# An EthD Domain Protein and a Strand-and-Loop Minibinder

The target is an EthD domain-containing protein from Actinomycetes, and the sequence shown may be only one domain of it.

Target sequence: MTNAIMVVKTNPVGGREDEFNAWYSGQHVPEILRVPGFVGARRYVALDQPVDDGGDAGFRYVAIYEIEGPVPDALAALGAAGIEPSPAMDERTSVAVYTTFPPKP

The starting minibinder, the first incumbent: SEGEERLEKGEVVVLKLKKKNYMAIIARYKKNKDKYRLMEVEYDPEYNVYNIKIKSLSKEEAKKKVREFLKLIKEEEQ

This is the structural model for those sequences.
């Protein structure tokens, strides 16, 4: 049973979007799903109109990963995996983990 | 330091600031062994959310990060 999600917002490096998507879907997502605690993933892309999110440039892509088990354990395992970014992915990212609603007591 | 020596050997280093709900994990990349992944995890109890920052560090930046965190850990224990 999923008890949290990790929401990852990213952009491709300009001119490398196809390379970015091939790497993200073909290699990156599977790599993350092999980390203990990460049990599902789904990718989303922004609609055709960019949206600013607080005065900074927005993010075109979102990956949502499902987590089962203790979140700190899953995050420690993810950190220890040393998963490499692609040079086709822009360095600016947004990553946060949210728990189920309503929250557990 | 022991943390810096572990980085040299390619071992994972975990640094925790328990009073600040903060953890840093530094791991050497598997392919580009001159670079390290820094994953910083902060738990915000007001919103019940984990905020995560990930970036690449050189070996020297990773060693500097270890030294900085070890100093903060010692200060937290005071």
């Amino acid at each position: 049973m999923t008890n949290a999600i990790m929401v990852v917002k990213t952009n491709p490096v300009g001119g490398r979007e196809d390379e970015f998507n091939a790497w993200y879907s073909g290699q990156h997502v599977p790599e993350i799903l092999r980390v203990p605690g990460f049990v599902g993933a789904r990718r989303y892309v922004a609609l055709d109109q960019p949206v600013d999110d607080g005065g900074d440039a927005g993010f075109r892509y979102v990956a949502i990963y499902e987590i089962e088990g203790p979140v700190p354990d899953a995050l420690a395992a993810l950190g220890a995996a040393g998963i490499e970014p692609s040079p086709a992915m822009d360095e600016r990212t947004s990553v946060a983990v949210y728990t189920t609603f309503p929250p557990k007591p | 330091s022991e943390g810096e020596e572990r980085l040299e050997k390619g071992e994972v280093v975990v640094l925790k600031l328990k009073k600040k709900n903060y953890m840093a994990i530094i791991a050497r990349y598997k392919k580009n062994k001159d670079k390290y992944r820094l994953m910083e995890v902060e738990y915000d109890p007001e919103y019940n959310v984990y905020n995560i920052k990930i970036k690449s560090l050189s070996k020297e930046e990773a060693k500097k990060k270890v030294r900085e965190f070890l100093k903060l850990i010692k200060e937290e224990e005071q």

Every structure and every change in binding described here was computed, not measured.

## Strand 2, the loop after it, and Tyr50

The first variant carried A27Q/K30Y. Binding of this binder to the target, given A27Q/K30Y, was predicted to drop by a wide margin. Ala27, on the binder's strand 2, had rested against the target's Ala80. Gln27 kept that contact and added a side-chain hydrogen bond to the backbone of Ala80. Lys30, in the loop that follows, had used its backbone to hydrogen-bond the target's Glu84, whereas Tyr30 only grazed Gly82 and Glu84. The binder's Arg37 also lost its contact with Gly82. The missing backbone hydrogen bond at position 30 may be part of the reason, but the two mutations were not separated. The incumbent stayed unchanged.

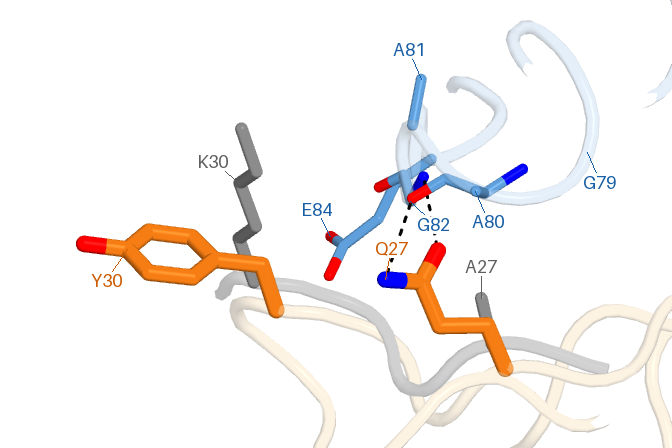
A27Q/K30Y beside target residues Gly79, Ala80, Ala81, Gly82 and Glu84, with the old side chains in gray, the new ones in orange and the target's residues in blue. Here and below, any dashes link polar atoms that lie close in one sampled model; only those that persist from model to model count as bonds in the text.

The next variant changed one residue of strand 4, Tyr50. Y50R was predicted to render the binder less potent at binding the target. Tyr50 had lain across the target's Val71, Pro72, Leu75 and Val97, while its backbone paired with that of Val97. Arg50 held no steady contact with the target. Nearby, Ile52 lost its backbone pairing with Val95, and Val49 moved from Tyr98 to Leu75. A charged side chain was probably a poor match for this largely hydrophobic patch. Tyr50 was retained.

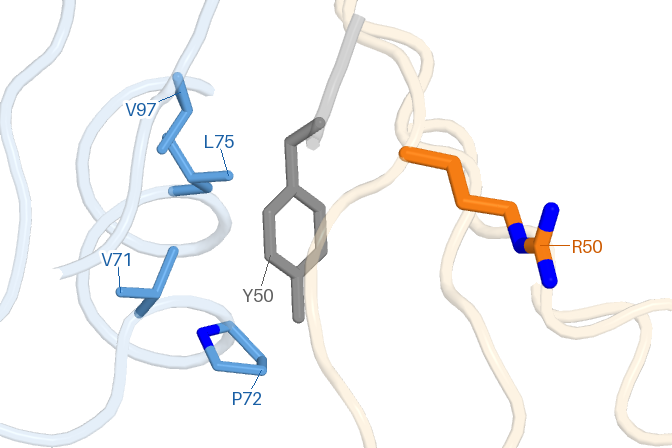
Y50R beside target residues Val71, Pro72, Leu75 and Val97.

Y29I/Y50R then combined the same strand 4 mutation with one in the loop after strand 2. The pair was predicted to leave a much weaker binder. In the incumbent, Tyr29 touched the target's Gly82, Glu84 and Pro85, and Tyr50 covered its hydrophobic patch. The variant could not be placed on the target with any confidence, so its new contacts cannot be read. The predicted loss was larger than with Y50R alone, which suggests that Y29I added to it, although Y29I was not tested by itself. Neither mutation was kept.

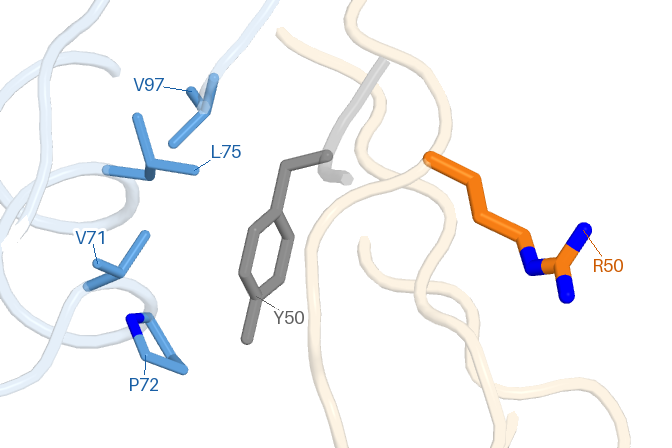
Y50R, as part of Y29I/Y50R, beside target residues Val71, Pro72, Leu75 and Val97.

## The loop, the strand ends and position 12

K30R/R37K exchanged one positively charged residue for another at two sites. When introduced into the incumbent, K30R/R37K was predicted to impair binding to the target severely. Lys30 had offered its backbone to Glu84. Arg37, on strand 3, had used its side chain to hydrogen-bond the backbone of the target's Leu78 and had also rested against Gly82. No reliable placement emerged for the variant, so the fate of these contacts is unknown. Both sites kept their positive charge, so charge alone was evidently not enough to preserve binding. Lys30 and Arg37 both remained.

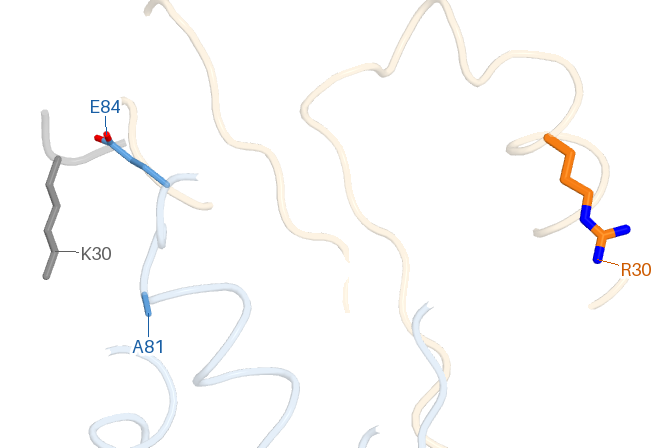
K30R, from the K30R/R37K variant laid onto the earlier design's pose, beside target residues Ala81 and Glu84.

I54V trimmed a side chain near the end of strand 4. Relative to the incumbent, I54V was expected to make the interaction neither clearly stronger nor clearly weaker. Ile54 had no steady contact with the target, and neither did Val54. A small change in size between two hydrophobic residues would be expected to matter little at such a site. Ile54 was kept.

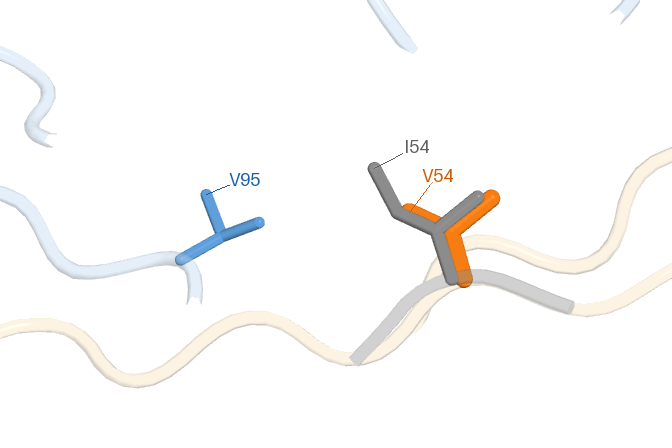
I54V beside target residue Val95.

R28Y replaced a charged residue of strand 2 with an aromatic one. Owing to R28Y, the interaction was predicted to be badly undermined. Arg28 had made only marginal contact with the target's Gly82, and the variant had no dependable placement from which to read what Tyr28 did. So slight a contact does not explain so large a predicted loss, and the cause remains open. Arg28 stayed.

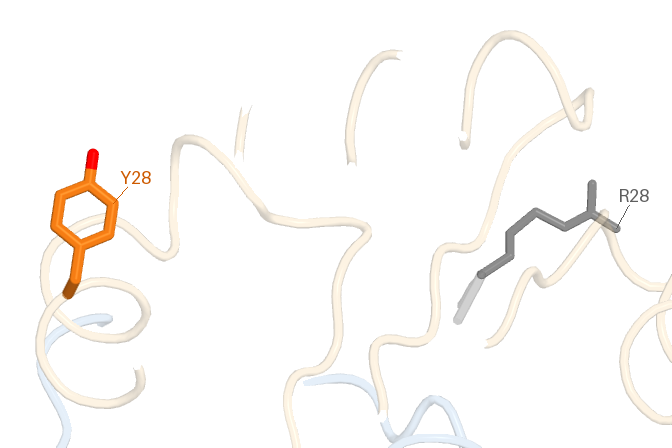
R28Y, with the variant laid onto the earlier design's pose and no target residue close enough to be drawn.

V12P altered a loop residue near the start of the binder. Binding of this binder to the target, given V12P, was predicted to rise. Val12 had sat against the target's Ala80, and Pro12 did the same. The differences lay with its neighbors on strand 2: Met23 gained contact with Ala76, and Ile25 gained contact with Ala80. These extra hydrophobic contacts may account for the improvement better than anything at position 12 itself. Pro12 was carried forward into a new incumbent.

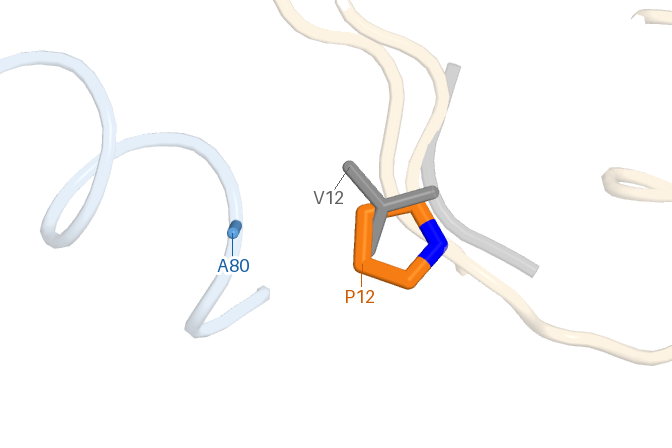
V12P beside target residue Ala80.

## Position 29, facing Glu84

Y29R put a positive charge in the loop after strand 2. It was predicted to render the binder neither appreciably more nor less potent at binding the target. In the new incumbent, Tyr29 touched the target's Gly82, Ile83, Glu84 and Pro85. Arg29 kept only Glu84 and Pro85, but formed a salt bridge with Glu84. Lys30 gained a backbone pairing with Gly82, while Arg37 lost its contact with that same residue. The attraction between opposite charges may have offset the contacts given up. Tyr29 stayed for the time being.

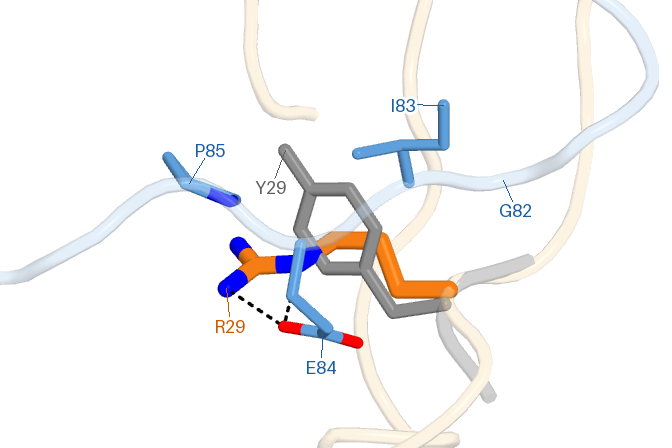
Y29R beside target residues Gly82, Ile83, Glu84 and Pro85.

Y29S placed a small polar residue at the same position. This mutation was predicted to leave a stronger binder. Ser29 hydrogen-bonded to Glu84 and stayed in contact with it, but no longer reached Gly82, Ile83 or Pro85. Around it, the loop settled differently: the backbone hydrogen bonds from Lys30, Lys31 and Asn32 to Glu84 disappeared, while Lys30 paired with the backbone of Gly82 and lay against it, and Arg37 met Pro85. With contacts both lost and gained, the improvement is not fully explained, though a smaller side chain may simply have fitted better here than the bulky tyrosine. Ser29 joined Pro12 in the incumbent.

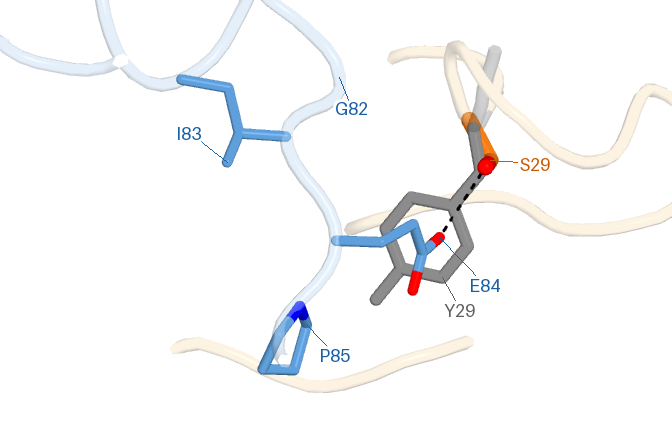
Y29S beside target residues Gly82, Ile83, Glu84 and Pro85.

## The hydrophobic faces of strands 2, 3 and 4

I25L/Y50L set leucine at two contact sites. When introduced into the incumbent, I25L/Y50L was predicted to impair binding to the target severely. Ile25, on strand 2, had nestled against the target's Ala76, Gly79 and Ala80, and Tyr50 had covered Val71, Pro72, Leu75 and Val97. The variant's placement was too uncertain to show what either leucine did. Both sites stayed hydrophobic, so that property alone did not secure binding, and the loss cannot be divided between the two mutations. Ile25 and Tyr50 were kept.

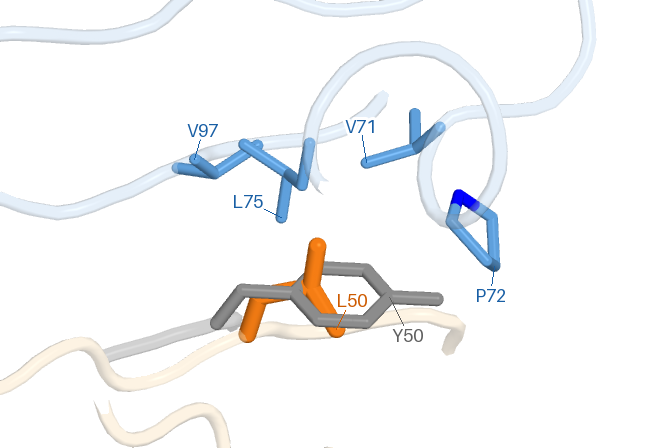
Y50L, as part of I25L/Y50L, beside target residues Val71, Pro72, Leu75 and Val97.

Y50V tested a smaller hydrophobic residue at position 50 on its own. Relative to the incumbent, Y50V was predicted to make the interaction with the target weaker. Val50 kept the backbone pairing with Val97 and still touched that residue, but contact with Val71, Pro72 and Leu75 was gone. Valine was probably too small to cover the patch that tyrosine had spanned. Tyr50 remained in place.

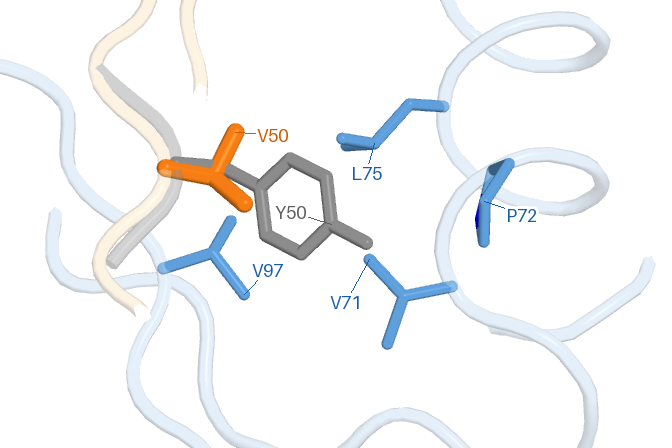
Y50V beside target residues Val71, Pro72, Leu75 and Val97.

M39A/N51D joined a change on strand 3 to one on strand 4. Due to M39A/N51D, the interaction was predicted to be heavily undermined. Met39 had lain against the target's Leu75, Leu78 and Gly79, and Ala39 made no steady contact. Asn51 had only skimmed Val95 and Ala96, and Asp51 did little more than skim Val95. Ile52 picked up a contact with Ala96. Alanine's small size would explain the contacts lost at position 39, but the fall itself cannot be assigned to either mutation. Met39 and Asn51 stayed.

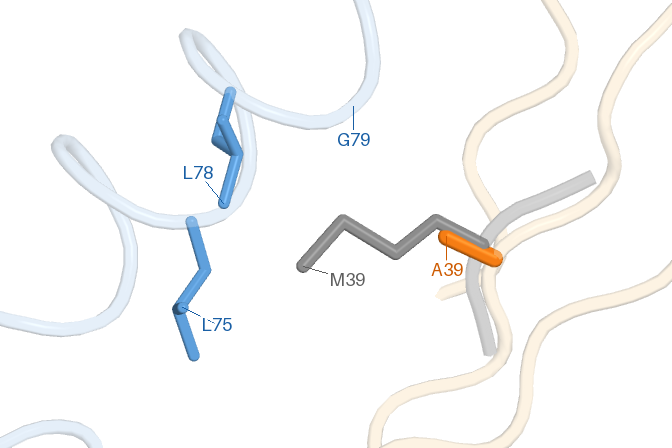
M39A, as part of M39A/N51D, beside target residues Leu75, Leu78 and Gly79.

## Strand 3, strand 2 and the loop between them

R37V removed a charge from strand 3. Binding of this binder to the target, given R37V, was predicted to drop. Arg37 had rested against the target's Glu84 and Pro85; Val37 touched Gly82 and Glu84 instead. The binder's Lys31 gained a hydrogen bond to the target's Gln27, and its Ser56 gained one to Glu84. Against that, Met23 lost Pro72 and Ala76, Ile25 lost Ala80, and Lys30 came close to the target's Arg34, which carries the same charge. Losing a positive charge beside Glu84 may have contributed. Arg37 was retained.

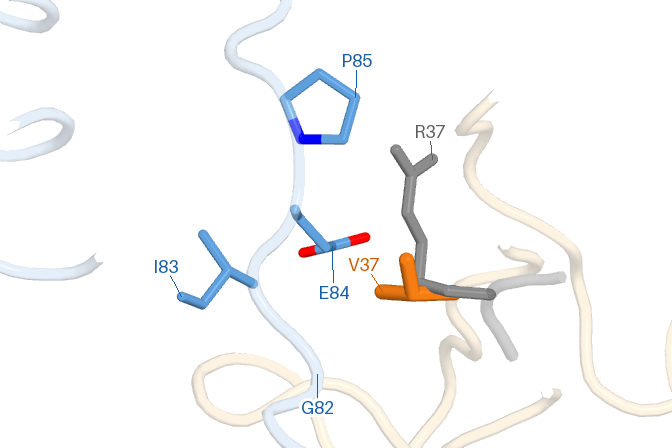
R37V beside target residues Gly82, Ile83, Glu84 and Pro85.

M23H/Y50V paired a strand 2 mutation with the valine already tried on strand 4. The combination was predicted to render the binder far less potent at binding the target. Met23 had touched Pro72 and Ala76, but His23 held nothing steadily. Val50 now lacked even its backbone pairing with Val97. Val49 lost Tyr98, and Ile52 lost its pairing with Val95, while Arg37 and Tyr43 found new contacts. The predicted fall exceeded that of Y50V alone, so M23H probably made matters worse, perhaps because histidine is more polar than methionine. Met23 and Tyr50 were kept.

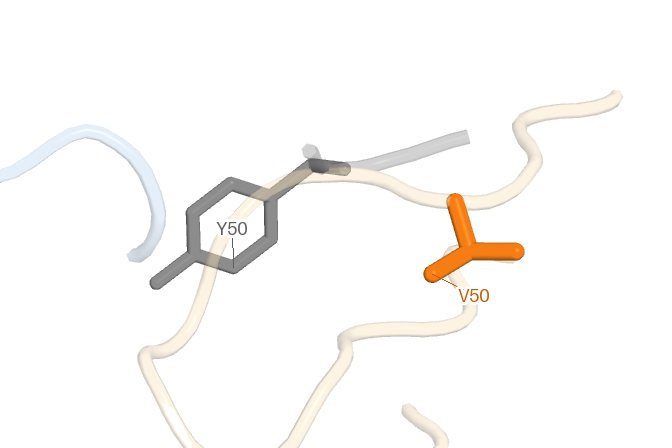
Y50V, as part of M23H/Y50V, with the old binder laid onto the new pose and no target residue close enough to be drawn.

A27K returned to strand 2 with a long, charged side chain. It was predicted to leave a weaker binder. Ala27 had touched only Ala80, whereas Lys27 reached Ala80, Ala81 and Gly82. Its neighbors fared less well: Ile25 lost Ala80, Ser29 lost Glu84, and Lys30 exchanged its backbone pairing with Gly82 for a backbone hydrogen bond to Glu84. The larger side chain may have gained its own contacts at the expense of those around it. Ala27 stayed.

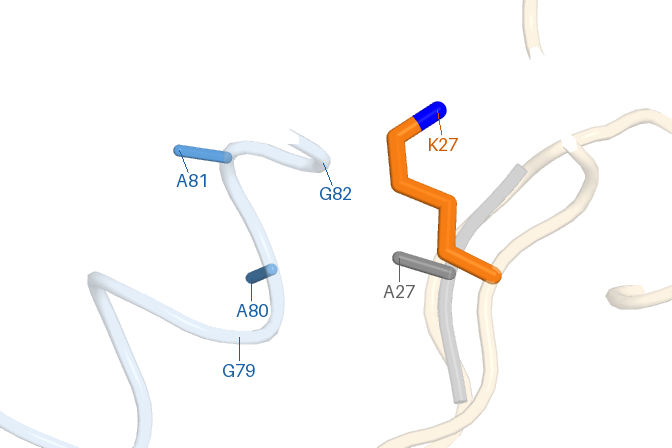
A27K beside target residues Gly79, Ala80, Ala81 and Gly82.

S29A/K35R changed two residues of the loop between strands 2 and 3. When introduced into the incumbent, S29A/K35R was predicted to improve binding to the target. Ala29 gave up serine's hydrogen bond to Glu84 but stayed in contact with it. Lys35 had scarcely met Glu84, and Arg35 had no steady contact at all. Lys30 lost its contact with Gly82 and formed a salt bridge with the target's Glu31, though it also came near the like-charged Arg34. Lys31 regained a backbone hydrogen bond to Glu84. The new salt bridge may have helped, but the two mutations were not tested apart. Both were carried forward.

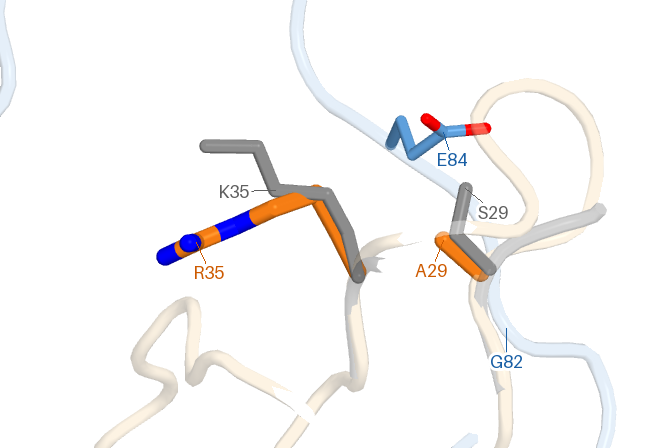
S29A/K35R beside target residues Gly82 and Glu84.

The best design overall therefore carried V12P/Y29A/K35R relative to the start, and was predicted to bind far more strongly than the starting design.

Final sequence: SEGEERLEKGEPVVLKLKKKNYMAIIARAKKNKDRYRLMEVEYDPEYNVYNIKIKSLSKEEAKKKVREFLKLIKEEEQ

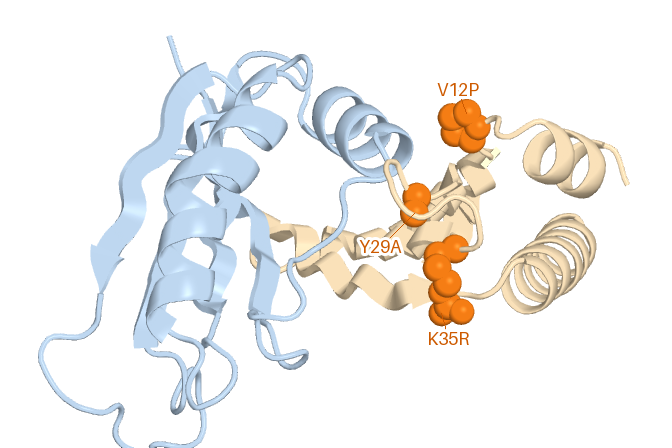
The whole final complex, with the target in pale blue, the binder in pale orange and the side chains that differ from the start as orange spheres.

## What this target wants from a binder

The predictions favor a hydrophobic binder face against the target's Val71, Pro72, Leu75, Ala76, Leu78, Gly79 and Ala80. Tyr50 was its best-tested member: arginine and valine each weakened predicted binding on their own, and leucine did so alongside I25L. The position appears to need a large side chain that suits a hydrophobic patch, and tyrosine served best of those tried. Met23, Ile25 and Met39 also belong to this face, and are best left alone, although their replacements were tried only in combinations. Val41, Val49 and Ile52 completed it and were never varied.

Next to Ala80, the predictions favor proline at position 12 and a small residue at position 27. Lysine at 27 was unfavorable by itself, and glutamine was unfavorable together with K30Y.

Near Glu84, they favor a small side chain at position 29. Serine improved on tyrosine, arginine roughly matched it, and alanine came with a further gain that K35R may share. Isoleucine appeared only beside the unfavorable Y50R. Arg37 is worth keeping, since valine weakened predicted binding and lysine did no better in its one combined test. Lys30 also seems best retained, with the caution that it was never changed alone. Arg28 should be left as it is, even though its contacts do not show why.

The main things to avoid are a charged or undersized residue at position 50, a long charged one at position 27, and the loss of Arg37. Position 54, which had no steady contact, appears free to vary, at least between isoleucine and valine.